# Nanobody edits against a bacterial HTH deoR-type domain-containing protein

The target, an HTH deoR-type domain-containing protein: MRGQLNPRQEKALLRMYQEGPEGFKGGMSAEKYIRIAETSRATATRDLQNLVELGALKRKGNLKTTRYYLPHERETADDQA

The starting nanobody, numbered sequentially along its chain: QVQLVESGGGLVQAGGSLRLSCTASGRTSSKMTNAWFRQAPGKEREFLATVFPNNGATYYMDSVKGRFTISRDKGKNTVYLQMDSLKPEDTAVYYCTASRPGSDDDSYWGQGTQVTVSS

Co-folded model of the target and the binder:
């Protein structure tokens, strides 16, 4: 069953969708994923990359500014504030 | 530019079934992620189900798991939501969405279709 979500990924997506139609304000960070999924940074990075490859998340930013967004949401307007 | 049109909504008795359709036109892609949301009066829009493009994996919220099924007809650019064992609590406007990874400009929503479940 290649490409199915693992339990960590399912929990993280659940938390994002439970927050509301726009997910987390400012997106999902690797640090927030680590806390939700109770995992290591290495695992979190692989899980988040896989979610982007599957189309479950969109990745924005670089290095320390990397954030992950639900596919249907737009980047927040914080850029203008 | 992708346009999404939902259909199949209507009035149904509790315990009944409906199948919603979402047909995409314009610059569509097989790499799009499809999902269904709903919004009941006075409530926030809530996610229900998604189907991912790479392998067709699905993900459901617990409130609809086992009752609702999302599926995709790749040849017709159509996504379905089969809704069984409907409850009055399922009364809402149902929206479909389609998104490409890595671009905000490729996130699209339909106008919604009303589903009303009577006791």
């Amino acid at each position: 069953m290649r490409g199915q979500l693992n339990p960590r990924q399912e929990k993280a997506l659940l938390r994002m969708y439970q927050e509301g139609p726009e997910g987390f304000k400012g997106g999902m960070s690797a640090e927030k994923y680590i806390r939700i999924a109770e995992t290591s940074r290495a695992t979190a990075t692989r899980d988040l990359q896989n979610l982007v490859e599957l189309g479950a998340l969109k990745r924005k930013g670089n290095l320390k500014t990397t954030r992950y967004y639900l596919p249907h949401e737009r980047e927040t307007a914080d850029d203008q504030a | 530019q992708v346009q999404l049109v939902e259909s199949g909504g209507g009035l149904v008795q509790a315990g009944g079934s409906l199948r919603l359709s979402c047909t995409a036109s314009g610059r569509t892609s097989s790499k799009m992620t499809n999902a269904w949301f709903r919004q009941a009066p006075g409530k926030e829009r809530e996610f229900l189900a998604t189907v991912f493009p790479n392998n067709g994996a699905t993900y459901y919220m617990d409130s609809v798991k086992g009752r609702f099924t999302i599926s995709r007809d790749k040849g017709k650019n159509t996504v379905y939501l089969q809704m069984d064992s409907l409850k009055p609590e399922d009364t809402a406007v149902y929206y479909c969405t389609a998104s490409r990874p890595g671009s905000d400009d490729d996130s699209y929503w339909g106008q919604g279709t009303q589903v009303t479940v009577s006791s």

All structures and effects on binding described here are computed predictions, not laboratory measurements.

## 1. Ser99Met

Ser99Met replaces a CDR3 serine that rests against target Pro71 and hydrogen-bonds to its backbone. As a result of this edit, predicted affinity falls.

The variant cannot be placed reliably on the target. Methionine lacks the hydroxyl and may be too long for the site. The starting design remains the incumbent, the best design so far and the basis for the next variant.

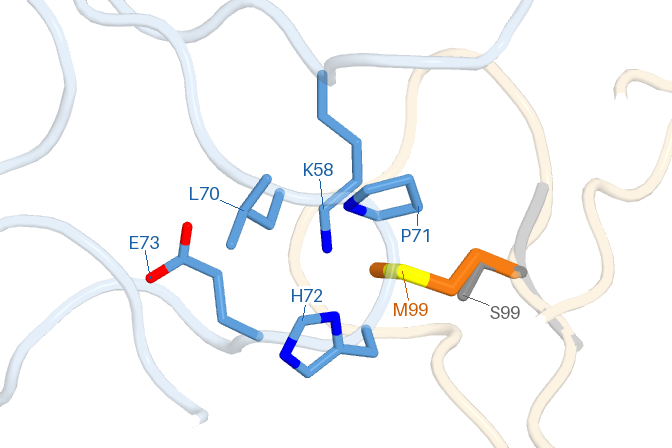
Ser99Met overlaid on the incumbent's pose, with the old side chain gray, the new one orange, and target residues including Pro71 and His72 blue. Only one of the repeated predictions is pictured each time, with dashes for its possible hydrogen bonds; the text goes by what most predictions agree on, which may be fewer bonds.

## 2. Asn55Gln, Ser103Ala, Asp104Gly

In CDR2, Asn55 hydrogen-bonds to the backbone of target Gly3. In CDR3, Ser103 grazes target Lys58, while Asp104 forms a salt bridge with target Lys60 and a backbone hydrogen bond to Arg74. When introduced together, Asn55Gln, Ser103Ala and Asp104Gly have little effect on predicted binding.

Gln55 lies against target Met1 and Gly3, Ala103 makes no lasting contact, and Gly104 only brushes target Lys58. The salt bridge seems dispensable, unless other changes offset its loss. The incumbent stays.

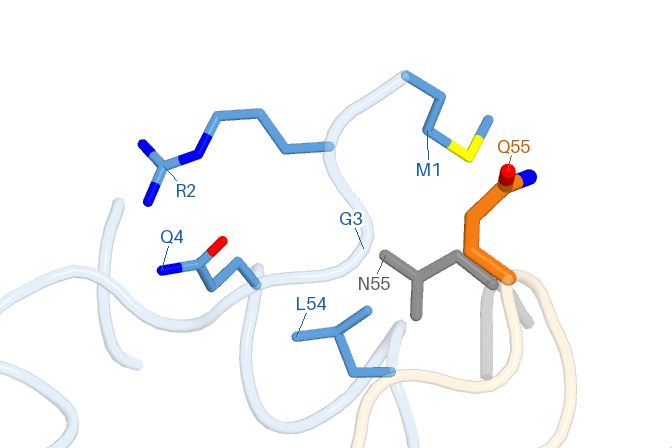
Asn55Gln beside target Met1 and Gly3.

## 3. Asn55Trp, Ser99Leu

Asn55Trp and Ser99Leu put larger, hydrophobic groups in place of side chains that hydrogen-bond to the target backbone at Gly3 and Pro71, respectively. Here is what the pair does: it lowers predicted affinity.

No dependable pose emerges, and neither edit is kept. Losing the serine hydroxyl may again be costly, though the tryptophan could also contribute.

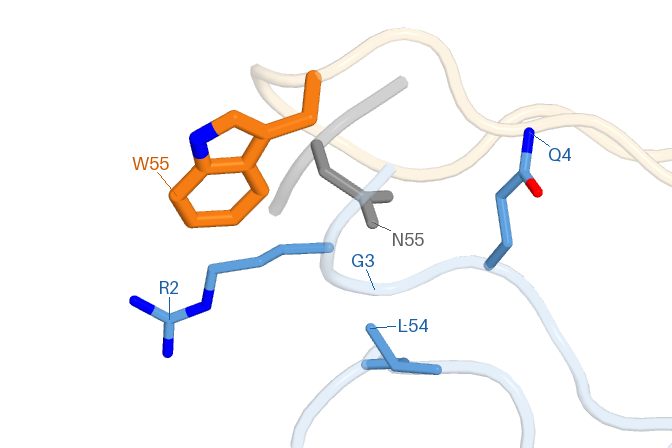
Asn55Trp overlaid on the incumbent's pose near target Gly3 and Leu54.

## 4. Ala57Glu, Ser99Thr

Ala57Glu adds charge where CDR2 skims target Gly3 and Gln4, and Ser99Thr adds a methyl group beside target Pro71. Predicted affinity after these edits: reduced.

The binding geometry is uncertain, and both are dropped. Threonine retains a hydroxyl, so its branch may crowd the site, or the glutamate may be at fault.

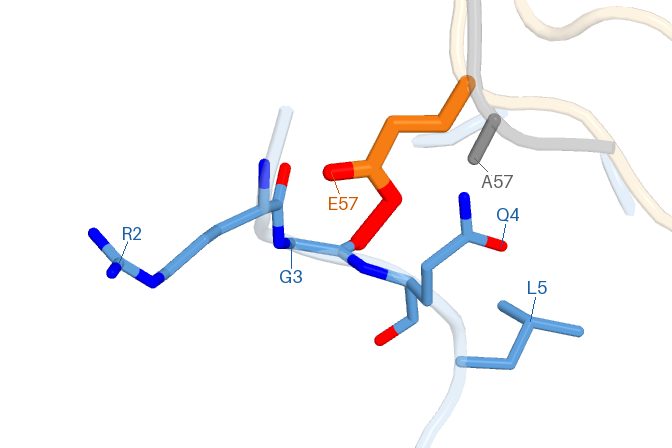
Ala57Glu beside target Gly3, Gln4 and Leu5.

## 5. Ser107Ala

Ser107Ala removes a CDR3 hydroxyl that hydrogen-bonds to the backbone of target Pro71. If this edit is introduced, binding is expected to improve greatly.

Ala107 sits against target His72 and forms a backbone-to-backbone hydrogen bond with Glu73. The backbones of binder Arg100 and Asp105 now bond to target Lys58, and binder Asp106 meets target Arg74, although binder Asn54 loses its packing against target Leu54. Giving up one hydrogen bond apparently lets the loop settle more favorably. This variant becomes the incumbent.

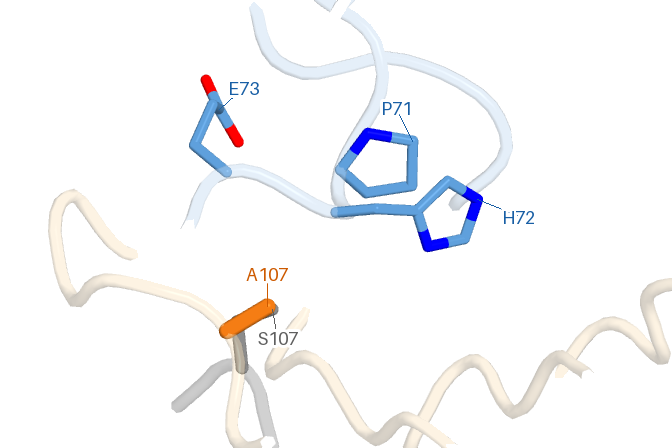
Ser107Ala with target Pro71, His72 and Glu73.

## 6. Pro53Trp, Tyr59Lys, Asp106Asn

CDR2's Tyr59 lies against target Leu5, Glu10, Leu13 and Tyr17, with hydrogen bonds to the backbone of Glu10 and Leu14. Binder Pro53 grazes target Leu54, and binder Asp106 touches target Arg74. The model suggests that Pro53Trp, Tyr59Lys and Asp106Asn leave affinity far lower than before.

There is no trustworthy pose, and the incumbent stands. Lysine probably substitutes poorly for an aromatic ring on this largely hydrophobic, helical patch, but its effect is not isolated.

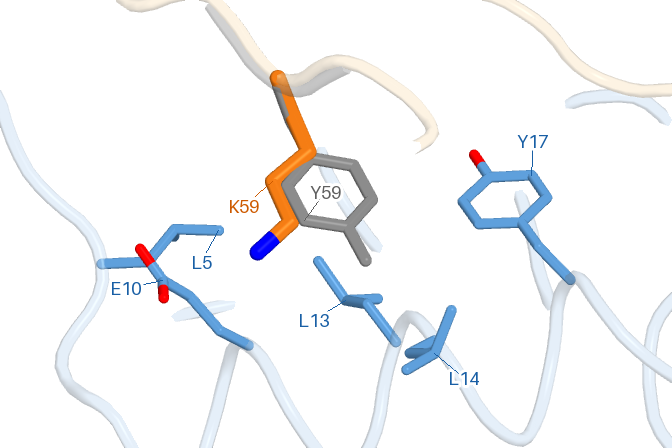
Tyr59Lys overlaid on the incumbent's pose among target Leu5, Glu10, Leu13 and Tyr17.

## 7. Asn55Ser, Tyr59Asp

Asn55Ser shortens a side chain touching target Gly3, while Tyr59Asp takes the ring away from the target helix bearing Leu13 and Tyr17. As a result, much predicted affinity is lost.

The variant finds no convincing placement and is set aside. A charged replacement for Tyr59 is again the likely cause, since burying charge among leucines is costly.

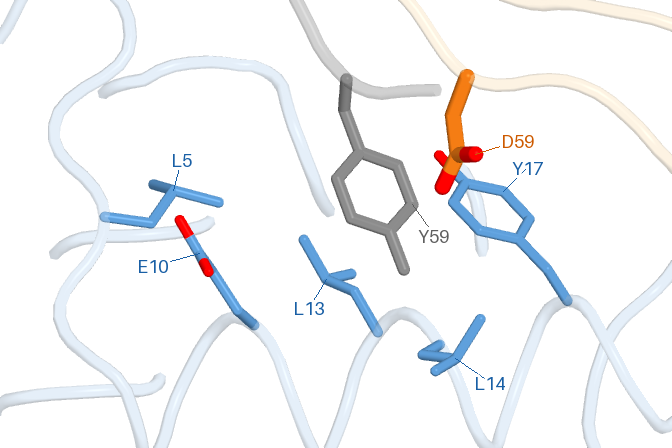
Tyr59Asp with target Glu10, Leu13, Leu14 and Tyr17.

## 8. Pro53Gly, Pro101Val

Pro53Gly replaces a CDR2 proline in light contact with target Leu54, and Pro101Val replaces a CDR3 proline resting on target Gly55. When introduced into this binder, the edits improve modelled binding.

Binder Gly53 and Asn54 both form backbone-to-backbone hydrogen bonds with target Leu54, which binder Phe52 now also touches. Val101 keeps the contact with target Gly55, joined by binder Thr33. Removing proline frees the backbone and restores an amide hydrogen, which may allow the closer fit. Neither edit can be credited alone, and both enter the incumbent.

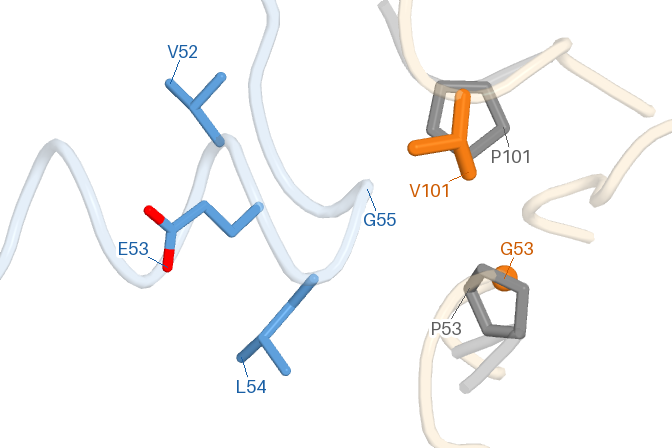
Pro53Gly and Pro101Val beside target Leu54 and Gly55.

## 9. Gly53Phe, Ala107His

Gly53Phe adds a ring where the binder backbone pairs with target Leu54. Ala107His adds another where alanine touches target His72 and pairs with the backbone of Glu73 and Glu75. Here is what they do: they sharply lower predicted affinity.

No reliable complex is obtained, and both are discarded. Bulk at either position could plausibly hold the backbones apart.

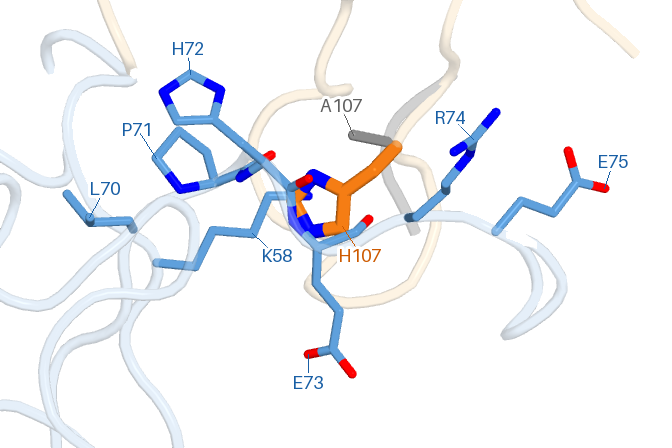
Ala107His overlaid on the incumbent's pose near target His72, Glu73 and Glu75.

## 10. Asn55Asp, Ser99Gly

Asn55Asp puts a charge on a residue now touching target Leu54. Ser99Gly deletes a side chain that hydrogen-bonds to target Lys58 and the Pro71 backbone. Computed affinity after these edits: greatly reduced.

The pose is unresolved, and the incumbent holds. Glycine cannot crowd the site, so the missing hydroxyl is a likelier problem, perhaps along with the new charge.

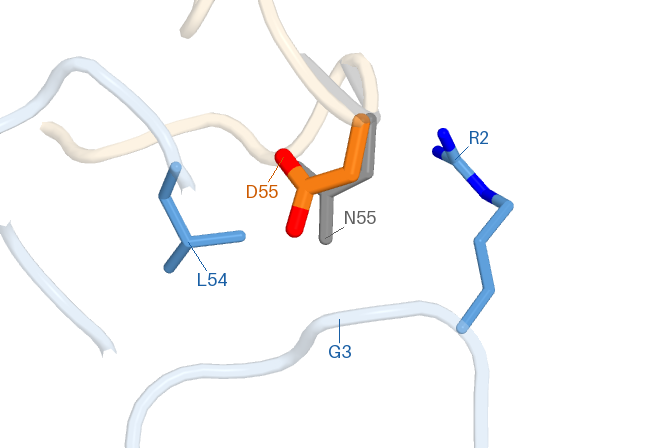
Asn55Asp overlaid on the incumbent's pose near target Arg2, Gly3 and Leu54.

## 11. Asn54Arg, Gly56Gln

In CDR2, Asn54 contacts target Glu53 and Leu54 and hydrogen-bonds to the backbone of each, while Gly56 brushes target Arg2. If Asn54Arg and Gly56Gln are introduced, binding is expected to weaken.

Arg54 retains the contacts with target Leu54 but not Glu53, and Gln56 finds no stable partner. Binder Tyr59 also leaves target Leu5, and binder Asp106 nears the like-charged target Glu75. The short asparagine may be better suited to reaching the target backbone. Neither edit is kept.

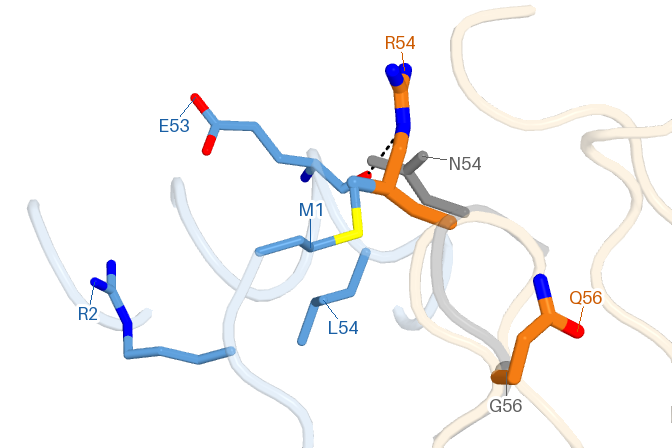
Asn54Arg and Gly56Gln with target Arg2, Glu53 and Leu54.

## 12. Ser99Gln

Ser99Gln puts a longer polar side chain where serine bridges target Lys58 and Pro71. The model suggests that this leaves affinity much lower than before.

The variant lacks a credible pose and is dropped. Glutamine can form hydrogen bonds, so polarity alone seems insufficient: the site probably needs both serine's hydroxyl and its small size.

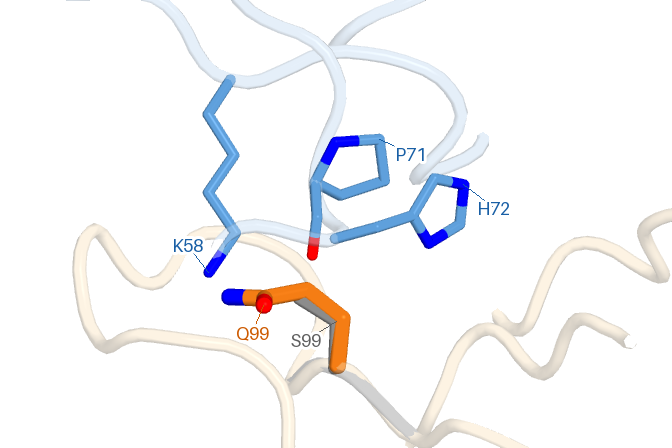
Ser99Gln overlaid on the incumbent's pose beside target Lys58, Pro71 and His72.

## 13. Thr50Phe, Asn54Lys, Asn55Gly

Within CDR2, Thr50 just reaches target Tyr17 and His72, Asn54 bonds to target Glu53 and Leu54, and Asn55 touches that same leucine. As a result of Thr50Phe, Asn54Lys and Asn55Gly, predicted affinity drops steeply.

Without a dependable pose the cause is unclear, though crowding by phenylalanine and loss of the Asn54 amide are candidates. The incumbent is retained.

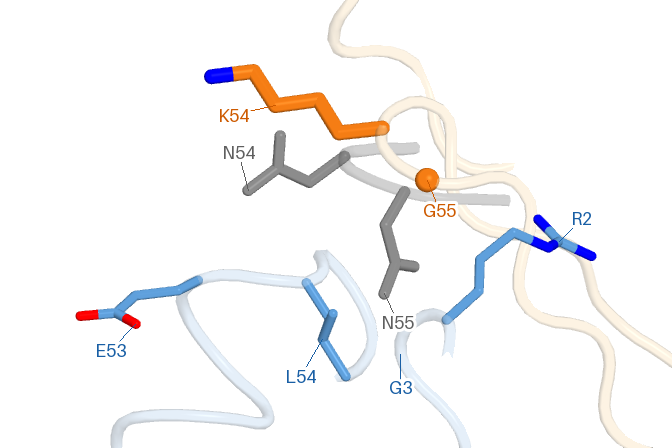
Asn54Lys and Asn55Gly overlaid on the incumbent's pose near target Glu53 and Leu54.

## 14. Ala35Thr, Val101Leu

Ala35Thr enlarges a CDR1 residue that grazes target His72, and Val101Leu lengthens the side chain on target Gly55. When introduced together, they severely impair predicted binding.

Leu101 still touches target Gly55, while Thr35 has no persistent contact. Binder Phe52 loses target Leu54, and binder Tyr59 loses target Leu5 and its hydrogen bond to Glu10. Extra bulk at either site may shift the binder enough to loosen CDR2. Both edits are discarded.

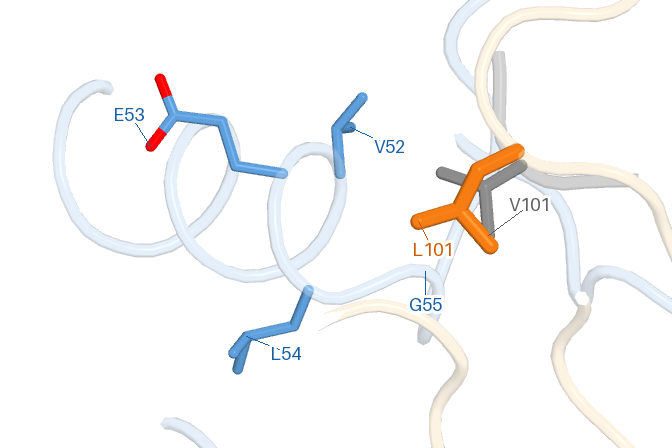
Val101Leu beside target Val52 and Gly55.

## 15. Val101Ser

Val101Ser makes the side chain resting on target Gly55 smaller and polar. Here is what the edit does: it lowers modelled affinity.

Ser101 only skims target Val52, Glu53 and Gly55, and binder Thr33 no longer packs against that glycine. Valine probably fills this space better, and it stays.

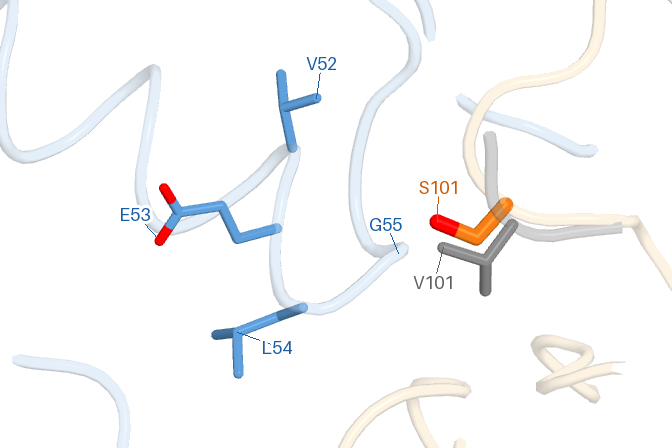
Val101Ser with target Val52, Glu53 and Gly55.

## 16. Gly56Asp

Gly56Asp adds a negative charge where CDR2 lightly touches target Arg2. Predicted affinity after the edit: essentially unchanged.

Asp56 forms no lasting contact, so a nearby arginine does not guarantee a salt bridge. Binder Thr97 gains a hydrogen bond to target His72 while binder Asp106 approaches the like-charged target Glu75, effects that may cancel. The edit is not carried forward.

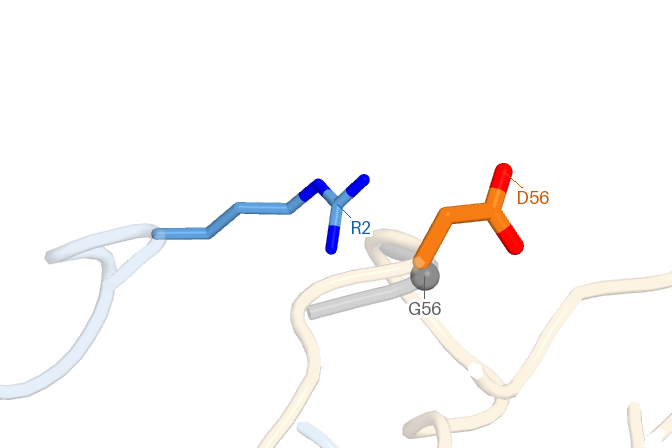
Gly56Asp near target Arg2.

## 17. Thr50Glu, Ala57Ile, Gly102Asn

Binder Thr50 makes marginal contact with target Tyr17 and His72, as binder Ala57 does with target Arg2 and Gly3. CDR3's Gly102 has no stable partner. If Thr50Glu, Ala57Ile and Gly102Asn are introduced, binding is expected to improve.

Glu50 hydrogen-bonds to target Tyr17 and His72, Ile57 nestles against target Gly3, Gln4, Leu5 and Leu54, and Asn102 merely brushes target Val52. Binder Met61 and Thr97 gain contacts with target Tyr17 and His72, respectively, while binder Thr33 and Tyr59 lose some packing. The longer side chains at 50 and 57 plausibly close gaps, though no edit is isolated. All three are kept.

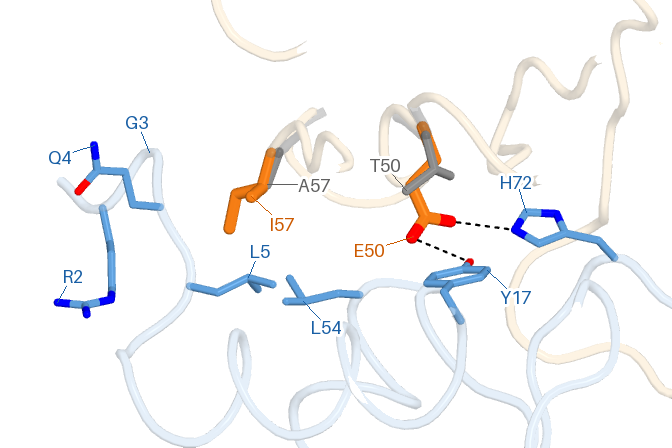
Thr50Glu and Ala57Ile with target Gly3, Leu5, Tyr17, Leu54 and His72.

## The best design and what the target favors

The best design overall: QVQLVESGGGLVQAGGSLRLSCTASGRTSSKMTNAWFRQAPGKEREFLAEVFGNNGITYYMDSVKGRFTISRDKGKNTVYLQMDSLKPEDTAVYYCTASRVNSDDDAYWGQGTQVTVSS

It carries Thr50Glu, Pro53Gly, Ala57Ile, Pro101Val, Gly102Asn and Ser107Ala. Its interface is modelled with confidence, and it is predicted to bind far better than the starting nanobody.

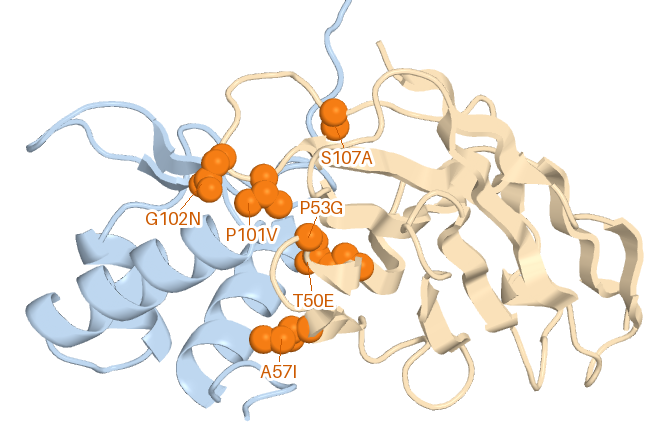
The whole final complex, with the target pale blue, the binder pale orange, and side chains that differ from the start as orange spheres.

The predictions favor small binder residues where the chains meet closely: Gly53 against target Leu54, Ala107 against target His72 and Glu73, and Ser99 bridging target Lys58 and Pro71. They also favor aromatic Tyr59 on the target helix, the short amide of Asn54 by the backbone of target Glu53, and compact, nonpolar Val101 on target Gly55. Where contact is marginal, a longer side chain of matching chemistry appears useful, with Glu50 reaching hydrogen-bond donors and Ile57 reaching leucines.

The predictions argue most directly against replacing binder Ser99 or putting serine at 101. From combined edits, and so less certainly, they also disfavor charge at 59, long basic side chains at 54, rings at 50, 53 or 107, and extra bulk at 35 or 101.